A nanobody, a pair of glutamates, and the side chains between them

Two glutamates sit side by side on one strand of this target, and that paired negative charge is the most distinctive feature of the site. The target is a DUF6520 family protein from Empedobacter, and the binder is a nanobody that reaches it with all three of its CDR loops. Everything here, structures and outcomes alike, comes from computation; nothing has been tested at the bench.

Target sequence: MKTNFKQIILPAVIIMMGTGAAFATNQAKQNESKLAIVPGYIYNTELKSCEEVRMCSTEGNEICTLNDLPTGQQVFDLNNPGEFNTCSTILFKP
Starting nanobody: DVQLVESGGGLVQPGGSLRLSCAASESTLGYYSMAWYRQGPGEQRELVAVIYVSGRTNYADSVKGRFTISRDNAKNMVYLLMSNLRPEDTAVYYCNRYYATPWGQGTQVTVSS

Co-folded model of the target and the binder:
């Protein structure tokens, strides 16, 4: 058995027995300080809802856009958590 | 700029299965929601499945219960497992970041008896 570093983070890893490769993404514990990397959204007029499209930063000097260019489609945060009908809160390039 | 290459298409009988792969040339794929699209002969391109940055998934009604999108961010890969294939699933399948352009070459899936 490879060293899981003595399974210091035992609770979550042990519960997922049989999954084997839970290291691909650690999205569950993104508890960063104030400079947070968060999901960004764009409004889809057909669905009438905001859709997650990429990760953005809560702080920065350049707006978050789909193509990383200042002229690209701007990507926003939800105006209220859990409400997917409005997304115009400014986010920044991560 | 991320280059995406689709593979895994082919000829399969109705009821068969295929797994499509989408490989990225850069290691930042996990920062984007990823999607599979398809375009059948004489048809417009349509969204088939999306896997969001949160890990949530959504599917077109025509493929729910038969197709599964997944990702392996460590390998910069996105997959589409297609089961119980039907002739109307015949199309060129494309992988891309959700809402992004331009499109790659795609991979042809042909379901024929």

Residues are numbered sequentially along each chain. The glutamates are Glu51 and Glu52 of the target. Around them lie the target's Pro39, Ile42, Asn44, Val53, Arg54 and Met55 on strands, and Leu66 and Asp68 in loops. Each variant below is compared with the parent sequence, meaning the best design so far.

Tell me whether threonine in place of Ser54 leaves the nanobody binding better or worse than the parent sequence. Ser54, in CDR2, hydrogen-bonds to the target's Glu52 through both its backbone and its side chain.

Result: Neither; predicted binding looks about equal. Thr54 keeps a hydrogen bond to Glu52 and packs against it, though the backbone bond is no longer seen. Threonine is also small and carries a hydroxyl, which probably explains the tolerance. The parent sequence stays as it is.

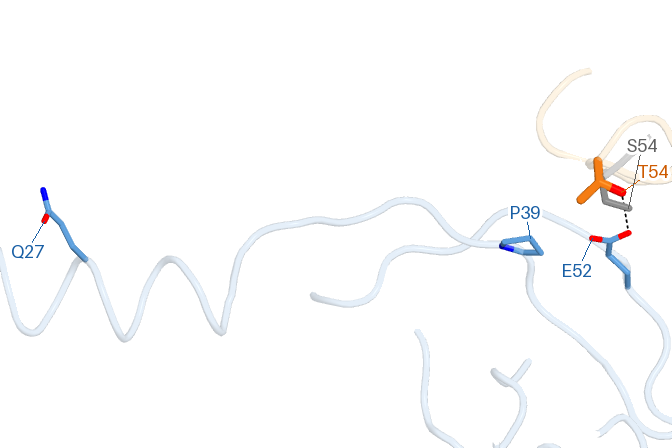
Threonine in place of Ser54 (new side chain orange, old one gray), near the target's Gln27, Pro39 and Glu52 in blue. Only one of the repeated predictions is pictured each time, with dashes for its possible hydrogen bonds; only those that persist from model to model count as bonds in the text.

Is the variant with tryptophan in place of Tyr52 worth synthesizing if the goal is tighter binding? Tyr52, in CDR2, hydrogen-bonds to the target's Glu51 and packs against Glu52.

Result: No, it is predicted to bind worse. Trp52 still packs on Glu52, but the bond to Glu51 is gone. The pose shifts, and the binder's Tyr99 now bonds to Glu51 instead. Tryptophan's extra bulk may be hard to fit here. The parent sequence is unchanged.

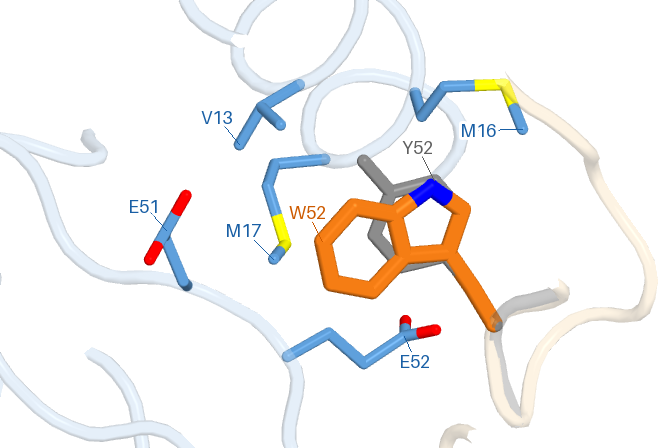
Tryptophan in place of Tyr52, with the old binder laid onto the new pose, near the target's Glu51 and Glu52.

Is the variant with leucine in place of Tyr32 and aspartate in place of Tyr99 predicted to be the better binder? Tyr32, in CDR1, packs on the target's Arg54 and hydrogen-bonds to Asp68. Tyr99, in CDR3, packs on Ile42, Glu51 and Val53 and hydrogen-bonds to Asn44.

Result: No, it is predicted to be far worse. The model finds no reliable placement for this variant, so its new contacts cannot be read. An aspartate close to Glu51 would plausibly be repelled, but the two replacements are not separated. Neither is kept.

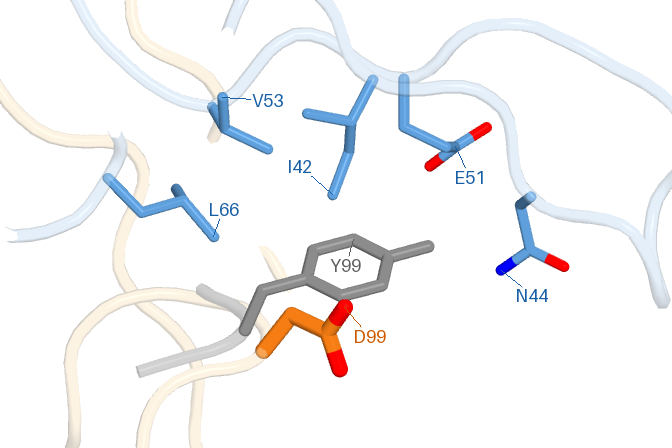
Aspartate in place of Tyr99, laid onto the earlier design's pose, near the target's Ile42, Asn44, Glu51, Val53 and Leu66.

Does the variant with leucine in place of Arg56 bind the target less well than the parent sequence? Arg56, in CDR2, forms a salt bridge with the target's Glu52.

Result: No, it is predicted to bind just as well. Leu56 makes no lasting contact with the target. The pose shifts, and the binder's Tyr99 trades its packing on Glu51 for a hydrogen bond to it. The salt bridge may contribute little, or the shifted pose may compensate. The parent sequence stays.

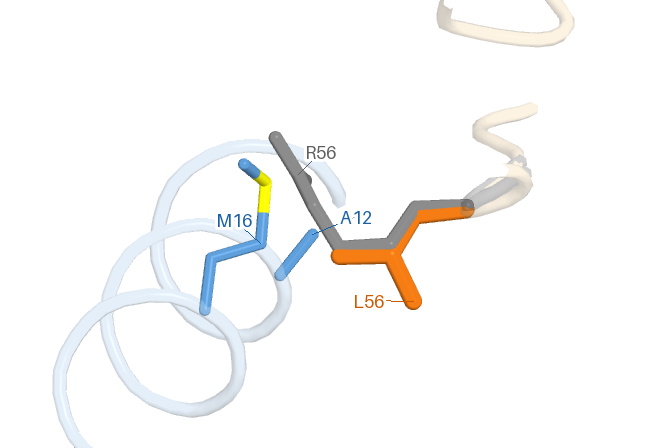
Leucine in place of Arg56, with the old binder laid onto the new pose, near the target's Ala12 and Met16.

Consider phenylalanine in place of Tyr31 together with histidine in place of Val53. Does the pair raise, lower or preserve binding? Tyr31, in CDR1, shares a backbone-to-backbone hydrogen bond with the target's Met55 and packs on Met55 and Pro94. Val53, in CDR2, packs on Pro39, Glu52, Arg54 and Met55.

Result: It lowers predicted binding. Phe31 keeps all the contacts of Tyr31, while His53 keeps only Met55. The pose shifts: the binder's Tyr52 loses its bond to Glu51, and Ser54 loses both of its bonds to Glu52. Tyr32 gains a bond to Arg54, and Arg97 one to the backbone of Leu66. Polar histidine may suit this packing spot less than valine, though the pair is not separated. The parent sequence is unchanged.

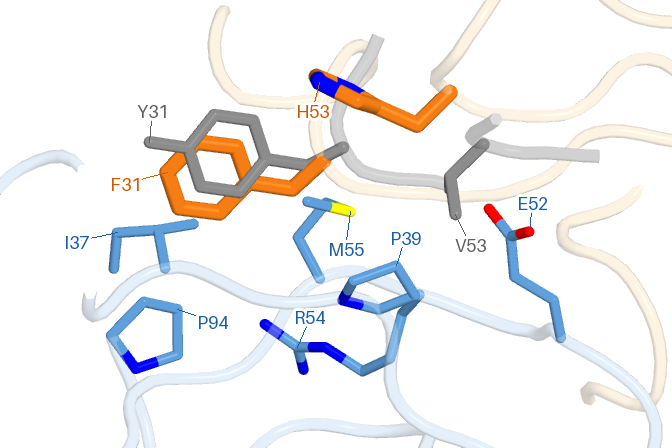
Phenylalanine in place of Tyr31 and histidine in place of Val53, near the target's Pro39, Glu52, Arg54, Met55 and Pro94.

How does glutamate in place of Ser54 look for binding? As before, Ser54 bonds to the target's Glu52 through backbone and side chain.

Result: Poor; predicted binding deteriorates. Glu54 ends up close to Glu52, and two negative charges there probably repel. The pose shifts, the binder's Val53 loses Pro39, and Arg97 gains a hydrogen bond to the backbone of Leu66. Ser54 stays.

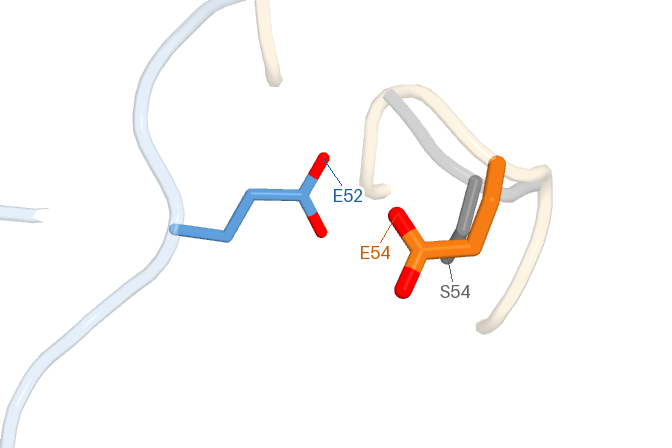
Glutamate in place of Ser54, with the old binder laid onto the new pose, near the target's Glu52.

Tell me whether asparagine in place of Ser33, together with isoleucine in place of Tyr99, leaves the nanobody binding better or worse. Ser33, in CDR1, hydrogen-bonds to the backbone of the target's Glu52, shares a backbone-to-backbone bond with Val53 and packs on Val53. Tyr99 has the Ile42, Glu51, Val53 and Asn44 contacts described earlier.

Result: Worse, and by a large predicted margin. Again the model offers no trustworthy placement, so the contacts cannot explain the drop, and the pair leaves the blame undivided. Neither replacement is kept.

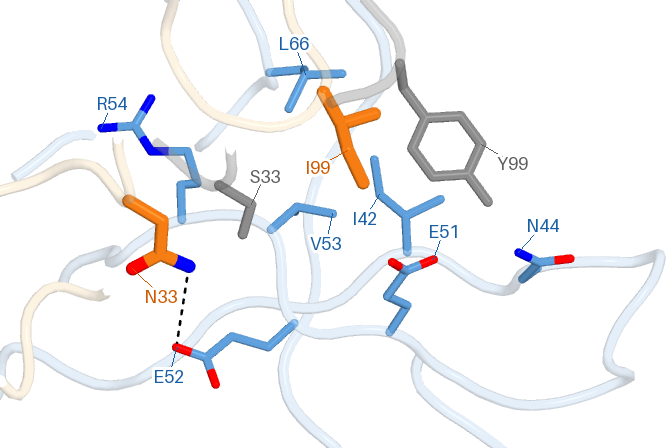
Asparagine in place of Ser33 and isoleucine in place of Tyr99, near the target's Ile42, Asn44, Glu51, Glu52 and Val53.

Is the variant with histidine in place of Tyr99 worth synthesizing if the goal is tighter binding? Tyr99 is the CDR3 residue that packs on the target's Ile42, Glu51 and Val53 and bonds to Asn44.

Result: Yes, likely worth it; binding is predicted to improve. His99 is seen packing only on Ile42, so the contacts do not explain the gain. His99 joins the parent sequence.

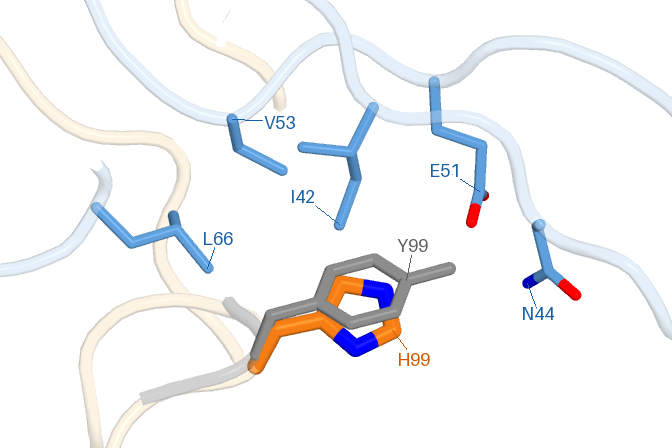
Histidine in place of Tyr99, near the target's Ile42, Asn44, Glu51, Val53 and Leu66.

Is the variant with aspartate in place of Tyr31 predicted to be the better binder? Tyr31 pairs with the target's Met55 backbone to backbone, and packs on Met55 and Pro94.

Result: Yes, it is predicted to be better. Asp31 keeps the backbone bond and the packing on Met55 but gives up Pro94. Nothing in these contacts accounts for the gain. Asp31 joins His99 in the parent sequence.

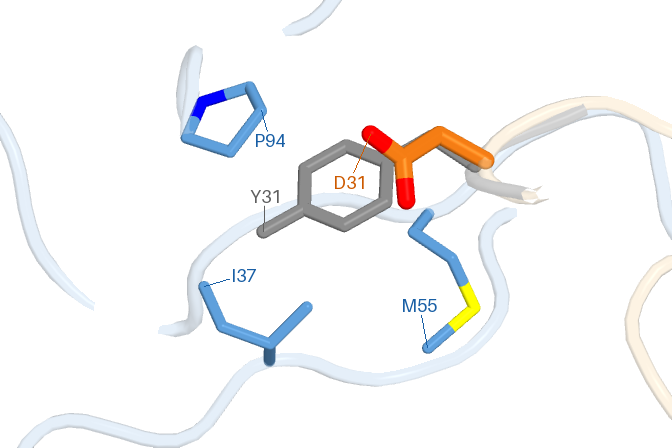
Aspartate in place of Tyr31, near the target's Ile37, Met55 and Pro94.

Does the variant with proline in place of Val53 bind the target less well than the parent sequence? Val53, in CDR2, packs on the target's Pro39, Glu52, Arg54 and Met55.

Result: Yes, far less well by prediction. Pro53 holds on to Glu52 and Met55 only. The binder's Tyr52 loses its contacts with Glu51, and Ser54 loses its backbone bond to Glu52, while His99 gains packing on Val53 of the target. Proline's rigid ring probably disturbs the loop. Val53 stays.

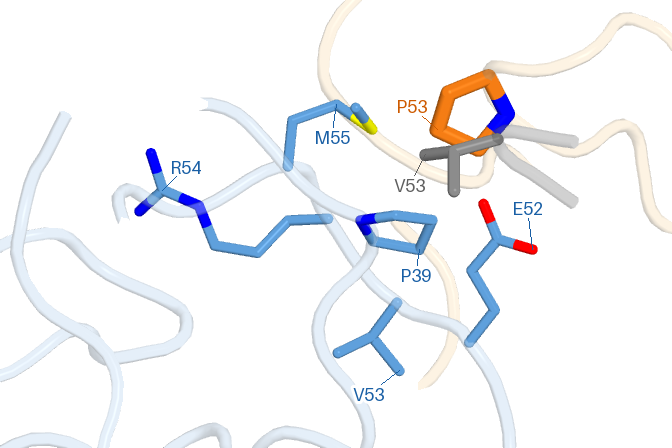
Proline in place of Val53, near the target's Pro39, Glu52, Val53, Arg54 and Met55.

Consider tyrosine in place of Ser54. Does it raise, lower or preserve binding? Ser54 still makes its two hydrogen bonds to the target's Glu52.

Result: It lowers predicted binding, and by a lot. Tyr54 packs on Pro39 instead, both bonds to Glu52 vanish, and the binder's Tyr52 no longer packs on Glu51. The side chain is probably too large for this spot. Ser54 stays.

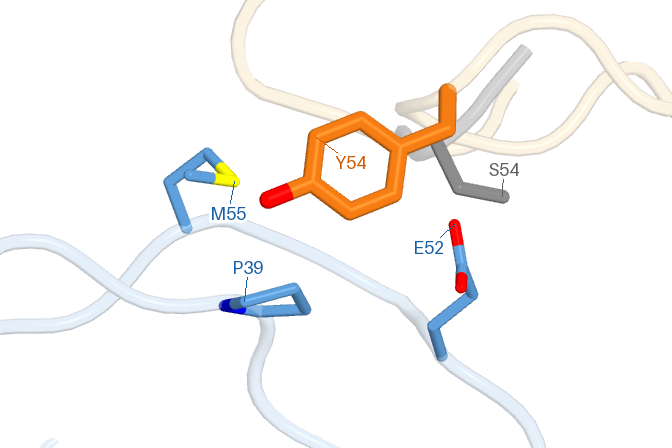
Tyrosine in place of Ser54, near the target's Pro39, Glu52 and Met55.

How does phenylalanine in place of Tyr98 look for binding? Tyr98, in CDR3, hydrogen-bonds to the target's Glu51 and packs on it.

Result: Poor; predicted binding deteriorates. Phe98 still packs on Glu51 but cannot make the hydrogen bond. The binder's Tyr52 also loses both its bond to Glu51 and its packing there, and that wider loss may be what costs the variant. Tyr98 stays.

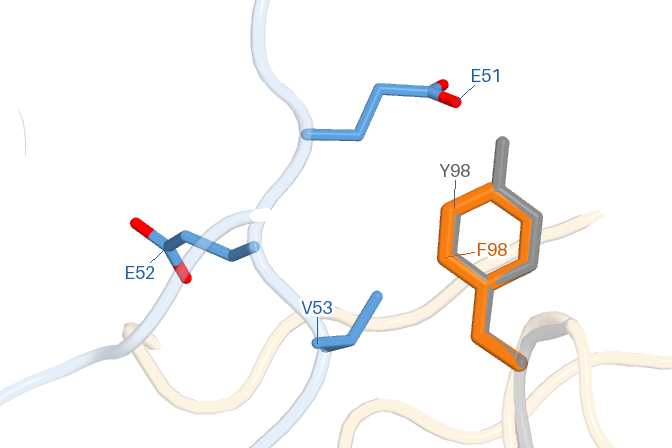
Phenylalanine in place of Tyr98, with the old binder laid onto the new pose, near the target's Glu51, Glu52 and Val53.

Tell me whether leucine in place of Tyr98, together with serine in place of Ala100, leaves the nanobody binding better or worse. Tyr98 bonds to and packs on the target's Glu51; Ala100, also in CDR3, makes only slight contact with Leu66.

Result: Better, by prediction. Leu98 packs on Glu51 without the hydrogen bond, and Ser100 touches Leu66 as lightly as alanine does. The contacts do not explain the gain, and the two replacements are not separated. Both enter the parent sequence, alongside Asp31 and His99.

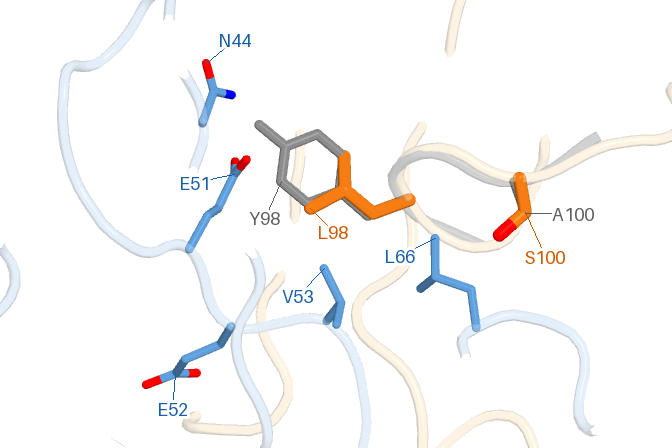
Leucine in place of Tyr98 and serine in place of Ala100, near the target's Asn44, Glu51, Glu52, Val53 and Leu66.

Is the variant with arginine in place of Leu98 and tyrosine in place of His99 worth synthesizing if the goal is tighter binding? Leu98 packs on the target's Glu51; His99 now packs on Ile42 and hydrogen-bonds to Glu51.

Result: No, it is predicted to bind worse. Arg98 forms a salt bridge with Glu51, and Tyr99 bonds to Asn44 and Glu51 while packing on Glu51 and Val53. The pose shifts, and packing on Ile42 is lost. Such a rich set of contacts does not explain the decline. Leu98 and His99 stay.

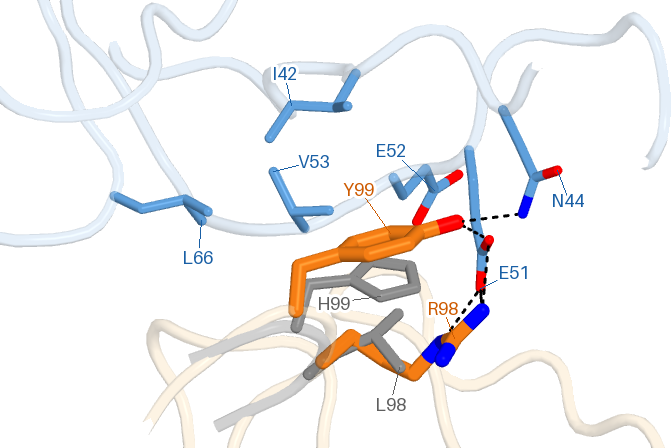
Arginine in place of Leu98 and tyrosine in place of His99, near the target's Ile42, Asn44, Glu51, Glu52 and Val53.

Is the variant with tyrosine in place of Asp31 predicted to be the better binder? Asp31 shares the backbone-to-backbone bond with the target's Met55 and packs on it.

Result: No, it is predicted to be comparable. Tyr31 keeps both contacts and regains Pro94, while the binder's Arg97 gains a salt bridge with Asp68. The earlier advantage of aspartate therefore seems to depend on the rest of the sequence. Asp31 stays.

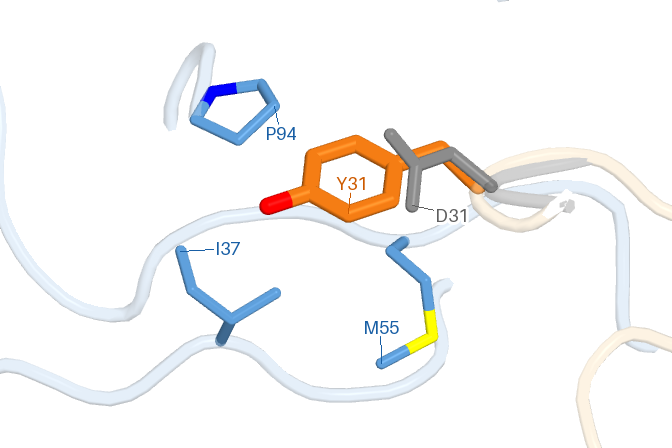
Tyrosine in place of Asp31, near the target's Ile37, Met55 and Pro94.

Does the variant with phenylalanine in place of Tyr32 bind the target less well than the parent sequence? Tyr32, in CDR1, packs on the target's Arg54 and hydrogen-bonds to Asp68.

Result: No, just as well by prediction. Phe32 keeps the packing on Arg54 and loses the bond to Asp68, and the pose shifts. The aromatic ring may matter more here than the hydroxyl. Tyr32 stays.

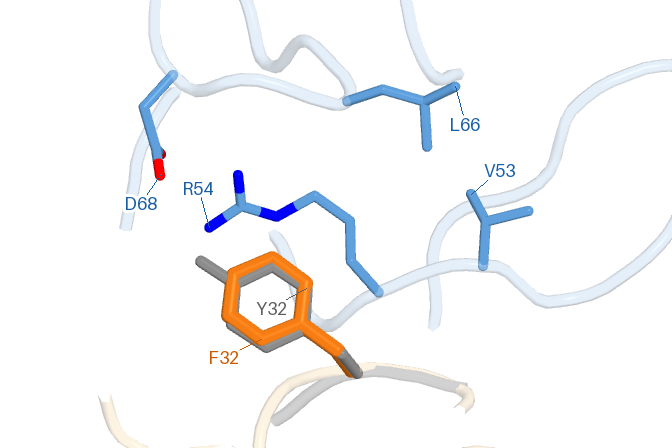
Phenylalanine in place of Tyr32, near the target's Val53, Arg54, Leu66 and Asp68.

Consider isoleucine in place of His99. Does it raise, lower or preserve binding? His99 packs on the target's Ile42 and bonds to Glu51.

Result: It lowers predicted binding by a large margin. Ile99 only grazes Glu51, Val53, Leu66 and Gln73. The pose shifts, and the binder's Tyr32 loses its bond to Asp68. Isoleucine has neither an aromatic ring nor a polar group, which probably leaves it ill suited here. His99 stays.

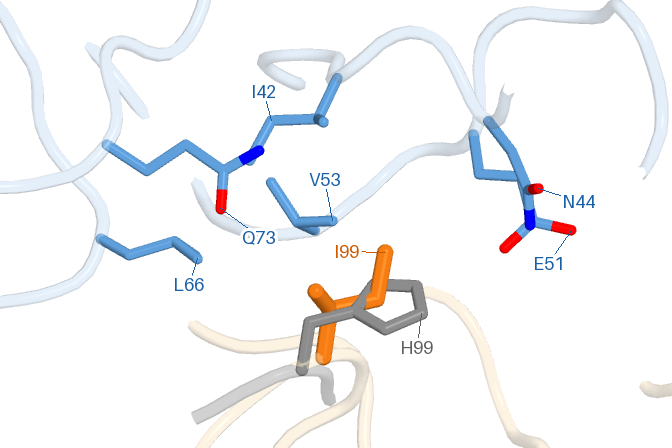
Isoleucine in place of His99, near the target's Ile42, Asn44, Glu51, Val53, Leu66 and Gln73.

How does histidine in place of Tyr32, together with glutamine in place of Tyr52, look for binding? Tyr32 packs on the target's Arg54 and bonds to Asp68; Tyr52 bonds to Glu51 and packs on both glutamates.

Result: Poor; predicted binding deteriorates sharply. His32 keeps Arg54 but not Asp68, and Gln52 keeps Glu52 but not Glu51. The binder's Val53 gains a backbone bond to Glu52 and loses Pro39. The lost hold on Glu51 may matter, but the pair is not separated. Both tyrosines stay.

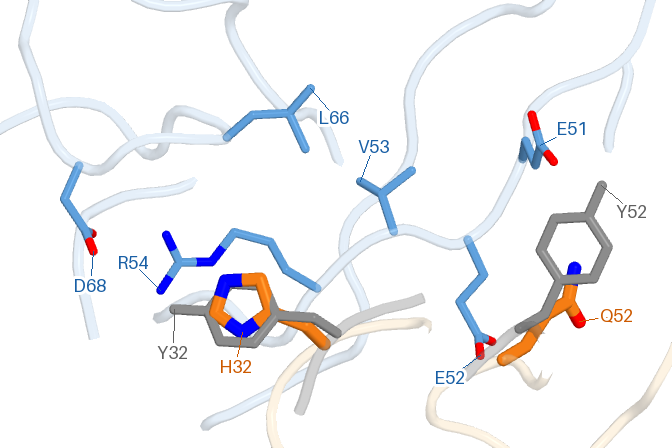
Histidine in place of Tyr32 and glutamine in place of Tyr52, near the target's Glu51, Glu52, Arg54 and Asp68.

The best design overall carries four replacements: Asp31, Leu98, His99 and Ser100. It is predicted to bind far better than the starting nanobody.

Best design: DVQLVESGGGLVQPGGSLRLSCAASESTLGDYSMAWYRQGPGEQRELVAVIYVSGRTNYADSVKGRFTISRDNAKNMVYLLMSNLRPEDTAVYYCNRLHSTPWGQGTQVTVSS

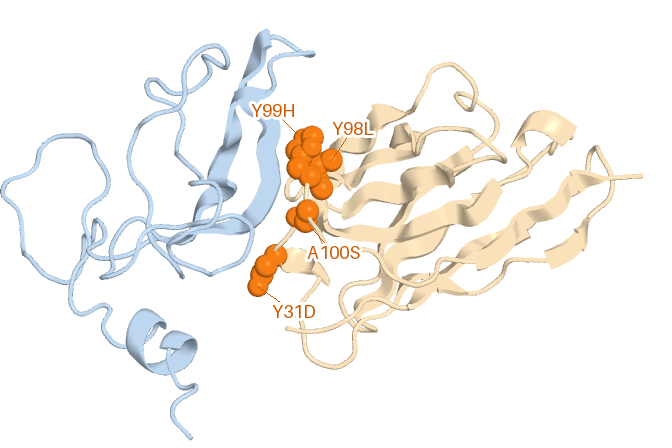
The whole complex, target pale blue and binder pale orange, with the side chains that differ from the start shown as orange spheres.

What does this target want from a binder? The predictions favor a CDR2 that grips the two glutamates without crowding them. At position 54 they favor a small side chain with a hydroxyl, serine or threonine, and disfavor negative charge and, still more, bulk. At 52 they favor tyrosine, which reaches both Glu51 and Glu52; tryptophan looks worse, and glutamine is suspect but was only tried alongside another replacement. At 53 they favor valine, packed among Pro39, Glu52, Arg54 and Met55. Proline is strongly disfavored, and histidine is doubtful. Arg56 looks replaceable, at least in the starting sequence, despite its salt bridge.

In CDR3, histidine is favored at 99 and isoleucine strongly disfavored; aspartate there is suspect. Leucine at 98 looks good in company with Ser100, phenylalanine looks worse than tyrosine, and an added arginine salt bridge to Glu51 is no guarantee of a gain. In CDR1, an aromatic ring at 32 is a sensible choice against Arg54, with or without a hydroxyl. Position 31 accepts aspartate or tyrosine, depending on the background, and Ser33 is best left alone until asparagine is tried there by itself. The broader lesson is that counting contacts is not enough: several predicted gains came with fewer of them.